Researcher: A tryptophan on a strand, flanked by loops, marks this site on the target, an HTH marR-type domain-containing protein from Burkholderiaceae.

Target sequence: MQHESNATVEPGRTADKPPSSQIARHCLLTRARQICRVLTSVYDDALRPFGIVAPQFSLLVLIAEFGPISRSDLGRRNHHDRSTLTRNLQPLIARGWVTEGVPASDGRSRPLWLTHEGKTLLKSAASAWSTAQSHATRLLGEAGAHELMNIARDLPLRTG

Starting 64-residue minibinder: GVEEFRDPNLTVAAGTALALRLYAEAKANGDEYAFRKTMTAGYNFFKSKGELELFRAIAELFIN

Predicted starting complex, target first:
Amino acid sequence: MQHESNATVEPGRTADKPPSSQIARHCLLTRARQICRVLTSVYDDALRPFGIVAPQFSLLVLIAEFGPISRSDLGRRNHHDRSTLTRNLQPLIARGWVTEGVPASDGRSRPLWLTHEGKTLLKSAASAWSTAQSHATRLLGEAGAHELMNIARDLPLRTG
Amino acid sequence: GVEEFRDPNLTVAAGTALALRLYAEAKANGDEYAFRKTMTAGYNFFKSKGELELFRAIAELFIN
Repeated sequence: MQHESNATVEPGRTADKPPSSQIARHCLLTRARQICRVLTSVYDDALRPFGIVAPQFSLLVLIAEFGPISRSDLGRRNHHDRSTLTRNLQPLIARGWVTEGVPASDGRSRPLWLTHEGKTLLKSAASAWSTAQSHATRLLGEAGAHELMNIARDLPLRTG
Repeated sequence: GVEEFRDPNLTVAAGTALALRLYAEAKANGDEYAFRKTMTAGYNFFKSKGELELFRAIAELFIN
């Protein structure tokens, strides 16, 4: 919990605070993870009656917008690595909300698209999503929500 | 059948007619496997021609 400093004290009048306290109060990663957990729970709560969690619902929406679409193209649009994409996609297929094409003998890509049931789920859950959106906006404040959207839009897909 | 999509000389217009025919046949027969097989073949053909927007429009007629 603590890191014992030598006798040298940084400029300013708060030099005796332990490093764990400084990190806990100021770490951007810690705060981003906290924000993510809180927002995820807001959307999960709203979506619970529909038997779908927020990451799965987000993927369902992307397939609705861009399907028929291959896994590789979907992963590119969704900024997911392959393992994360598979974890969220498999339940959607198993539940009958998403269908995948039959593999070709030459290993060509298999497109994904929403089933009728997947489209019906999306329609029925839209108002629940809107409620979650309003709650999230209230939690962040309008300025905070606006800035989050701006930051997310501008983030690079890879470290470059 | 879907093997016709592998013809390197197949034009976009001929591929469109092929997809419409195969989708309609699969739907009329209630043959989900044939439908999914045609979706794979059609997707890859139209992608190879740079025509995925056209493919989405064709598929929408049959996916609803």

How do they meet?

Modeller: All structures and outcomes here are computed, with no measured affinities behind them. The binder's third and fourth helices cover the target's W113 and P68, and the third also follows the target loop from G101 to P111. Residues are the binder's unless I assign them to the target. Each variant starts from the best design so far, and only improvements carry forward.

Researcher: Good or bad for binding: V12I+K47E+I63L?

Modeller: Neither, by prediction, so the starting design stays. Position 47 loses its salt bridge to target D73, suggesting that pairing is dispensable. L63 rests on target W113 as isoleucine did, and position 12 stays off the interface.

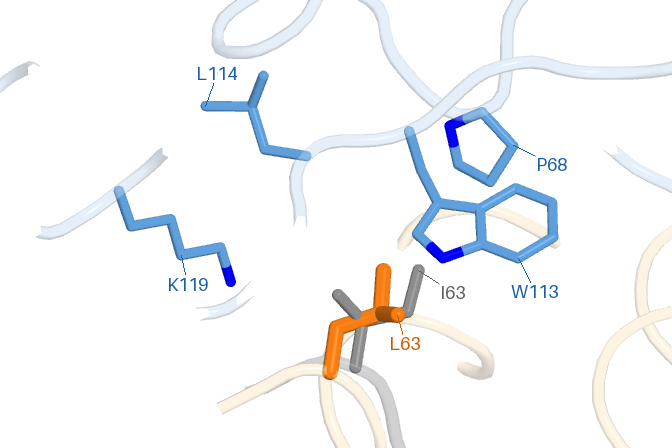
I63L near target W113 and K119, with the old side chain gray, the new one orange and target residues blue. In every panel, a dashed line is a polar contact in that particular model; the text goes by what most predictions agree on, which may be fewer bonds.

Researcher: Judge K47L+S48D: does binding drop?

Modeller: No, predicted binding climbs, and both changes carry forward. In helix 3, L47 gives up target D73, while D48 forms a salt bridge with target R108 where serine had no lasting contact. N44 also gains a hydrogen bond to that arginine. Securing it plausibly outweighs the contacts Y43 loses with target I69, S70 and D73.

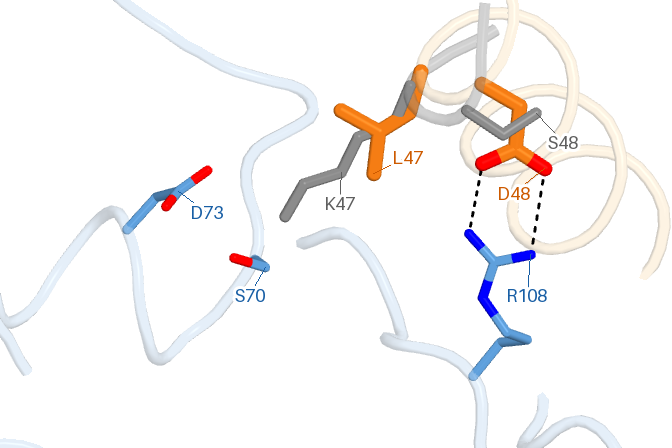
K47L+S48D with target S70, D73 and R108.

Researcher: Does E32T+T40G+N44Q hold the target more tightly?

Modeller: Seemingly not; its modelled grip loosens. G40 loses threonine's hydrogen bond to the target's V102 backbone, and T32 no longer grazes target T99. The longer Q44 bonds to target S109 but leaves target R108, whose salt bridge with D48 also goes. The target loop appears less well anchored.

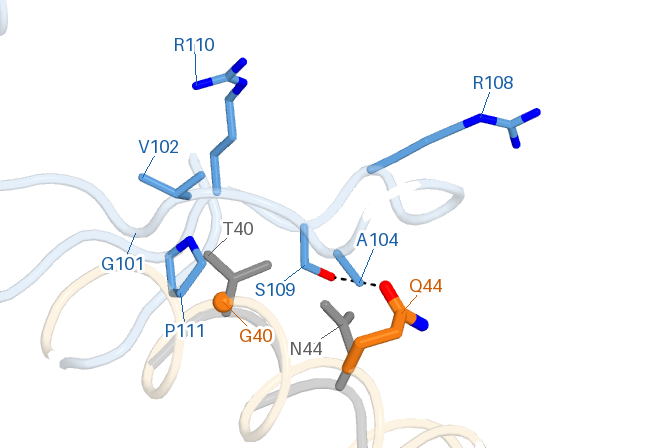
T40G+N44Q with target V102, R108 and S109.

Researcher: Is Y43S+D48Y predicted to strengthen or weaken binding?

Modeller: To weaken it greatly, leaving no reliable bound arrangement. Serine is probably too small to replace a ring lying against target P68 and P111, and tyrosine lacks the charge that paired D48 with target R108.

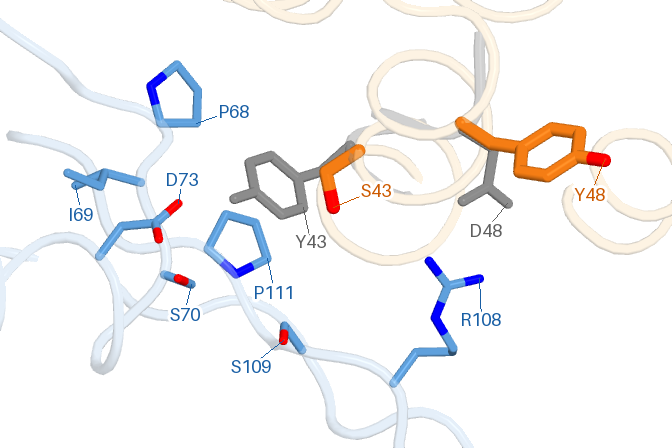
Y43S+D48Y laid onto the earlier pose, with target P68, R108 and P111.

Researcher: Does M39F+R56K+N64T undermine what the best design so far does well?

Modeller: Yes, predicted binding suffers. The bulkier F39 leaves target P68 for target T99 to G101, perhaps crowding F35 and R36, which come off target W113. K56 loses arginine's hydrogen bonds to the target backbone at F66 and G67. Terminal position 64 remains marginal.

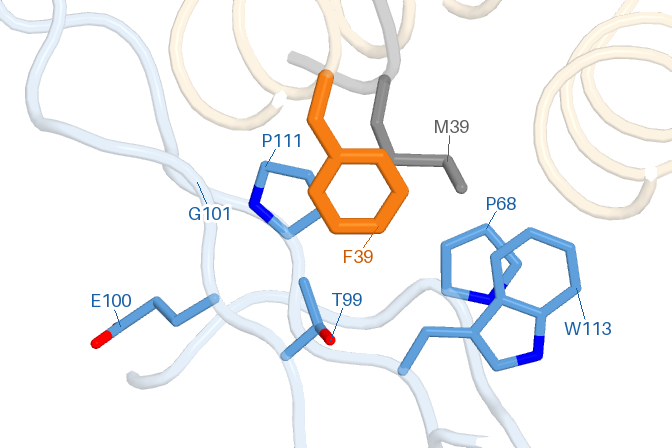
M39F with target P68, T99 and W113.

Researcher: Good or bad for binding: R36W+M39Q+N44H?

Modeller: Very bad in the prediction, with no trustworthy placement. Rings at 36 and 44 may disrupt hydrogen bonds to target E100, R108 and S109, while glutamine brings a polar amide where methionine lay against target P68 and W113.

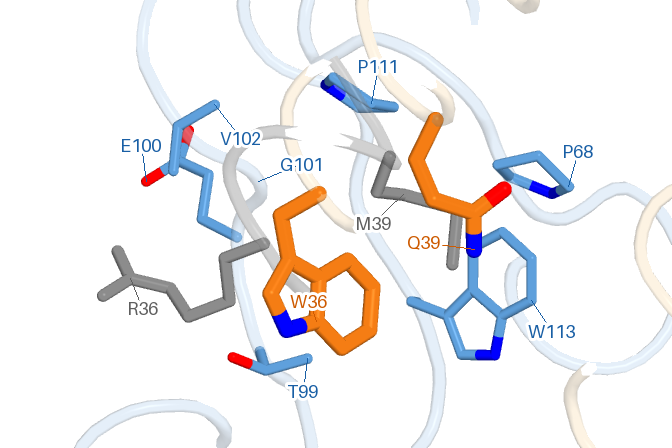
R36W+M39Q with target P68, E100 and W113.

Researcher: Judge L20I+M39I+N64Q: does binding drop?

Modeller: Yes, it is predicted to drop. The shorter, branched I39 keeps target W113 but no longer reaches target P68. That is the likeliest cause, since position 20 stays off the interface and position 64 still only brushes it.

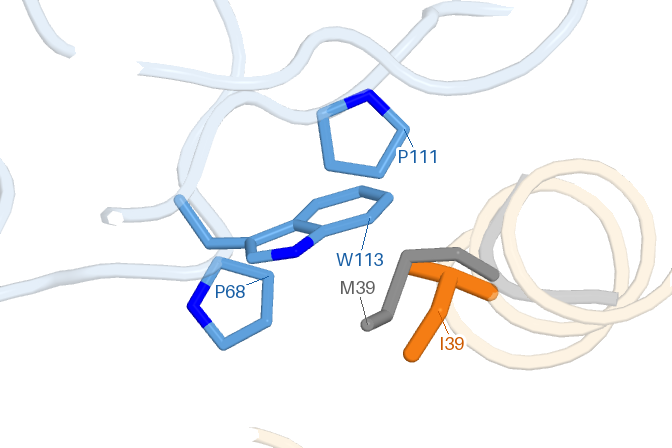
M39I with target P68, P111 and W113.

Researcher: Does E32D+L47K hold the target more tightly?

Modeller: Seemingly not; its computed grip loosens sharply and its placement becomes uncertain. E32 only grazed target T99, L47 only grazed target R108, and the starting design accommodates K47, so the contacts do not explain this.

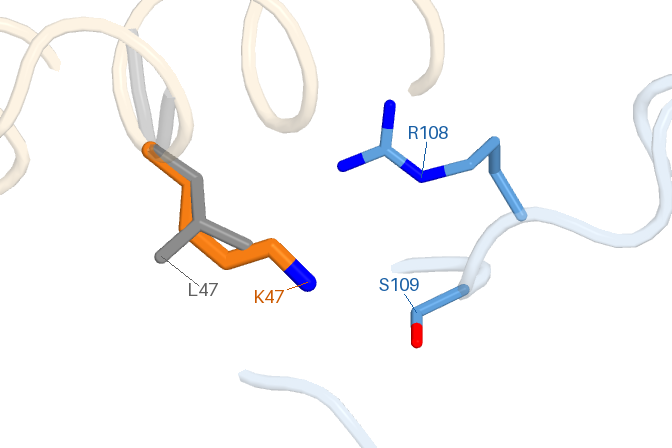
L47K laid onto the earlier pose, with target R108 and S109.

Researcher: Is M39Y+I63V predicted to strengthen or weaken binding?

Modeller: To weaken it severely, with no convincing complex. Both original side chains lean on target W113. A rigid tyrosine may not fit methionine's space, and the smaller valine may fall short of the tryptophan.

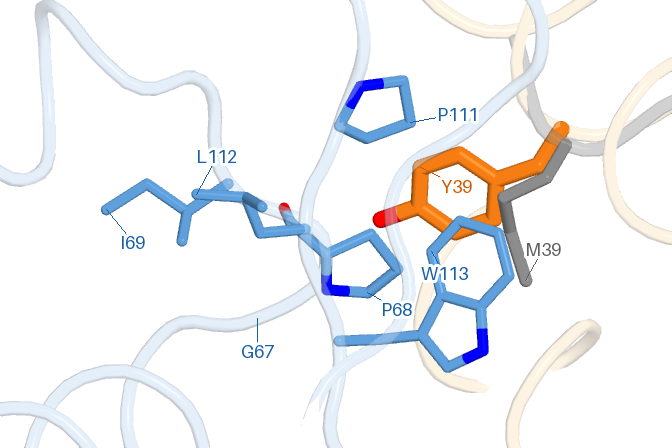
M39Y laid onto the earlier pose, with target P68 and W113.

Researcher: Does K37E+M39I+D48K undermine the best design so far?

Modeller: Yes, badly, and the prediction finds no dependable fit. K48 would face target R108 with a like charge in place of a salt bridge. I39 may again miss target P68, while E37 reverses a charge beside target V102.

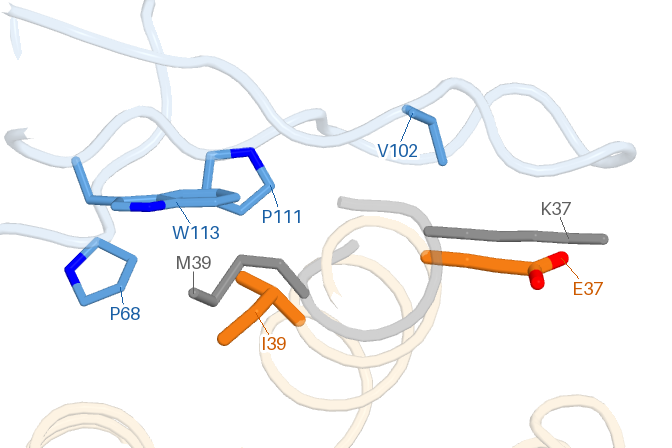
M39I+K37E with target P68, V102 and W113.

Researcher: Good or bad for binding: Y43R+F55P+R56K?

Modeller: Predicted to be very bad, with no settled binding position. All three original residues press against target P68, so its cover is probably disrupted. Proline, lacking a backbone amide hydrogen, may also distort helix 4.

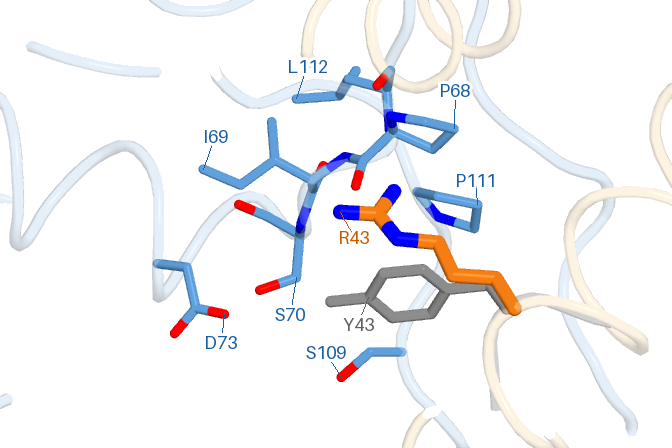
Y43R laid onto the earlier pose, with target P68, S70 and P111.

Researcher: Judge K37I+F55L: does binding drop?

Modeller: No, predicted binding holds steady, and the changes are not kept. I37 still meets target V102 and L55 still meets target P68, although R36 loses its backbone hydrogen bond to target V102. Other nonpolar side chains apparently serve for this packing.

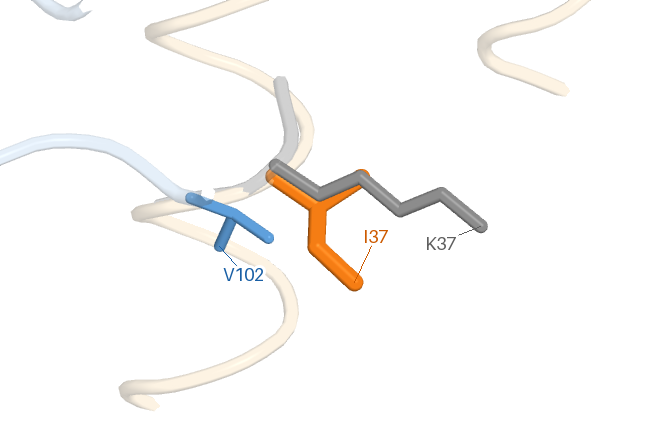
K37I with target V102.

Researcher: Does R6L+A17R+I63L hold the target more tightly?

Modeller: Seemingly yes, by prediction, and all three carry forward. L63 keeps target W113 and adds a hydrogen bond from its backbone to target K119, while Y43 regains packing on target S70. Neither L6 nor R17 engages the target. However, N44 loses its hydrogen bond to target R108, and E60 its salt bridge to target K119. I63L also appears in an earlier neutral variant, so credit is uncertain.

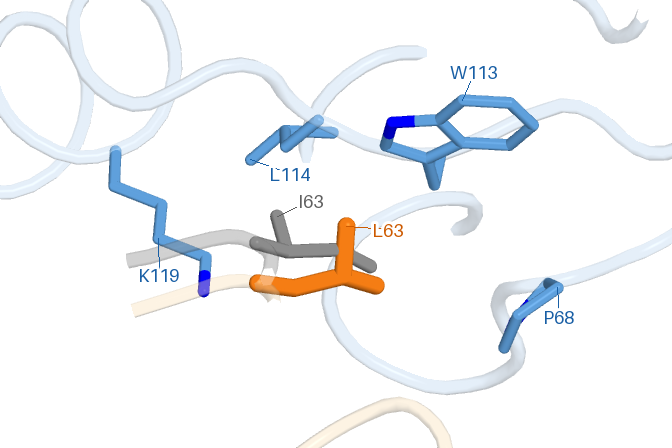
I63L with target W113, L114 and K119.

Researcher: Is L20K+Y23L+A57E predicted to strengthen or weaken binding?

Modeller: To strengthen it, making this the best design so far. These positions in helices 2 and 4 have no lasting target contact before or after. R36 gains packing on target G101 and Y43 on target I69, so the benefit may be indirect, through how the helices settle.

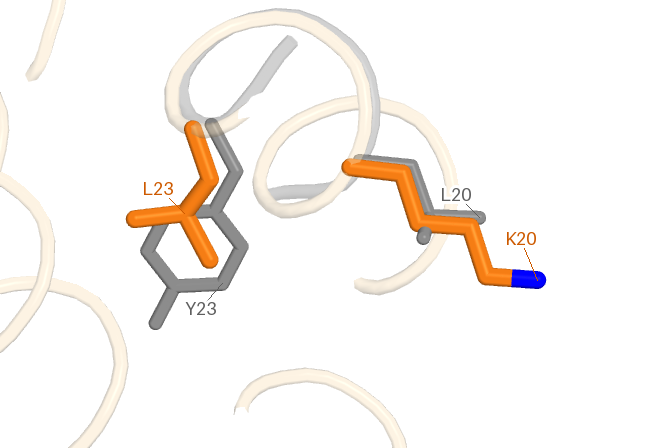
L20K+Y23L, with no target residue near enough to draw.

Researcher: Does R36M+K37R undermine what that design does well?

Modeller: Yes, predicted binding falls steeply. M36 still lies against target T99, V102 and W113, but loses the hydrogen bonds to the target backbone at E100 and V102. R37 keeps lysine's contact with target V102. Packing alone seems insufficient at 36, even with a like charge removed from beside target R110.

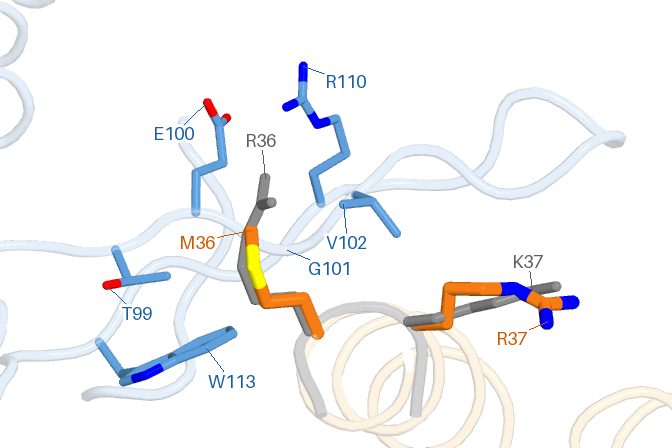
R36M+K37R with target E100, V102, R110 and W113.

Researcher: Good or bad for binding: K37E+D48S+L63R?

Modeller: Bad, as modelled. S48 loses the salt bridge to target R108, and R63, though still on target W113, brings positive charge near target K119. E37 keeps its contact with target V102, so the charges at 48 and 63 are likelier causes.

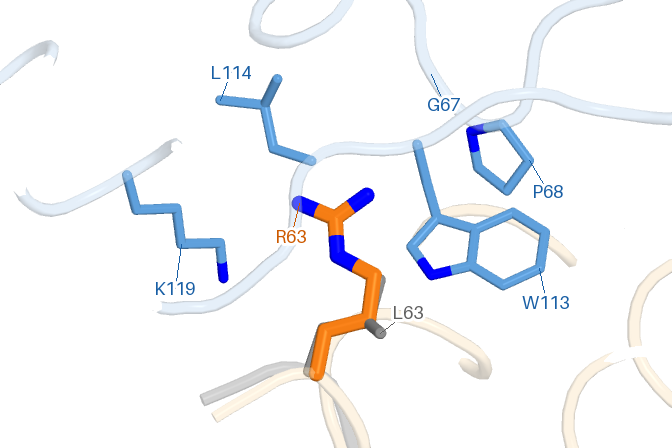
L63R with target W113 and K119.

Researcher: Judge M39K+R56I: does binding drop?

Modeller: Yes, predicted binding plunges, and no credible arrangement emerges. Lysine would bury a charge between target P68 and W113, and isoleucine's side chain cannot donate hydrogen bonds to the target backbone at F66 and G67.

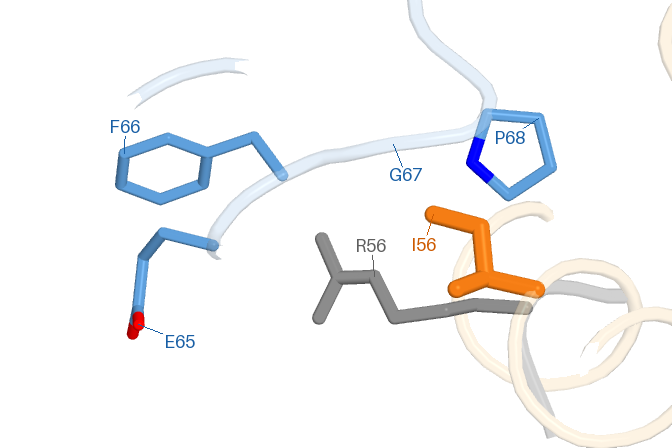
R56I laid onto the earlier pose, with target F66, G67 and P68.

Researcher: Does R36T+R56I hold the target more tightly?

Modeller: Seemingly not; its modelled grip is far looser. T36 still touches target G101 and W113, and I56 target P68, but the arginines' hydrogen bonds vanish and F35 leaves target W113. These short side chains probably cannot replace arginine's reach and hydrogen-bonding tip.

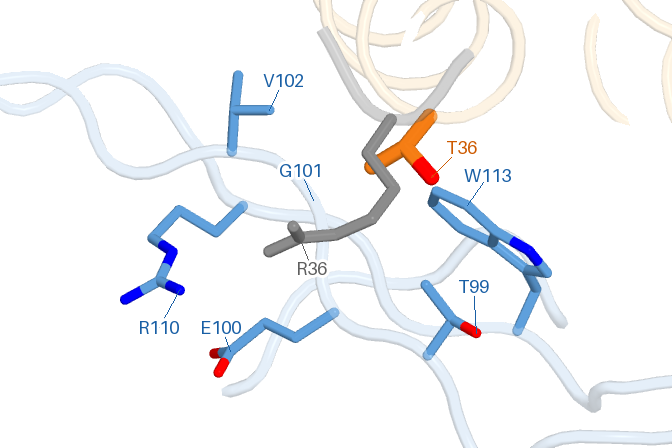
R36T with target E100, G101 and W113.

Researcher: Is T40Y+D48Q+R56H predicted to strengthen or weaken binding?

Modeller: To weaken it greatly, leaving its placement unresolved. Y40 may crowd the loop where threonine bonded to target V102, neutral Q48 cannot form a salt bridge with target R108, and H56 probably falls short of the target's F66 and G67.

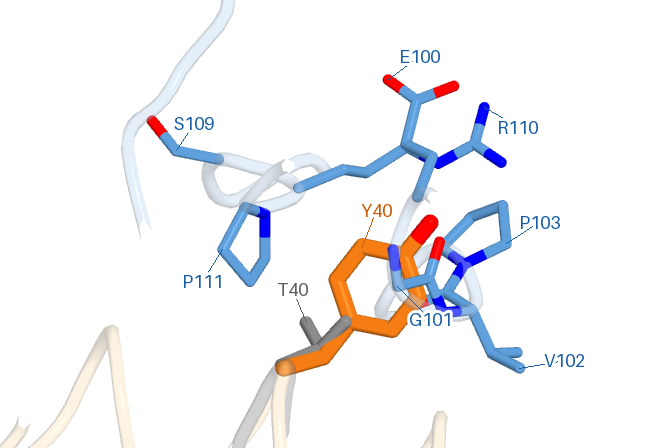
T40Y laid onto the earlier pose, with target V102, S109 and P111.

Researcher: Which design is best overall?

Modeller: The one combining K47L+S48D, R6L+A17R+I63L and L20K+Y23L+A57E. It is predicted to bind far better than the start, with a confidently modelled interface that again includes E60's salt bridge to target K119.

Final sequence: GVEEFLDPNLTVAAGTRLAKRLLAEAKANGDEYAFRKTMTAGYNFFLDKGELELFREIAELFLN

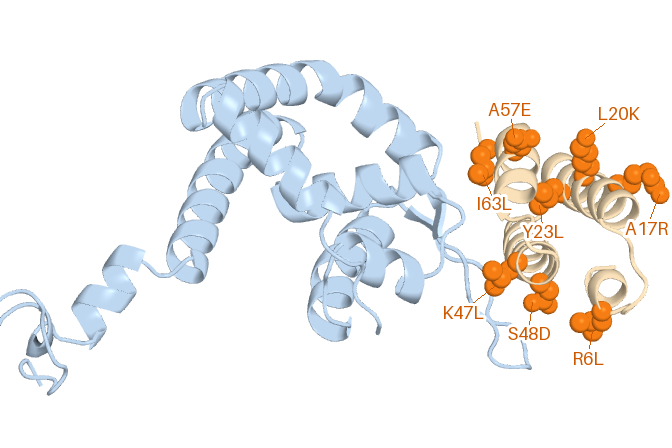
The final complex, with the target pale blue, the binder pale orange and side chains that differ from the start as orange spheres.

Researcher: What does this target want from a binder?

Modeller: The predictions favor nonpolar cover over the target's P68 and W113: a flexible methionine at 39 spanning both, tyrosine at 43, and support from F35, F55, A59 and L63. Around that, they favor arginines at 36 and 56 bonding to the target backbone, compact polar T40 and N44 along the target loop, and an acid at 48 facing target R108.

They disfavor rings, branching or charge at 39, shorter replacements for either arginine, and positive charge facing target R108 or K119. Positions 37 and 55 seem more tolerant, and changes outside the interface can help. Since every variant combines changes, each single-position preference remains an inference.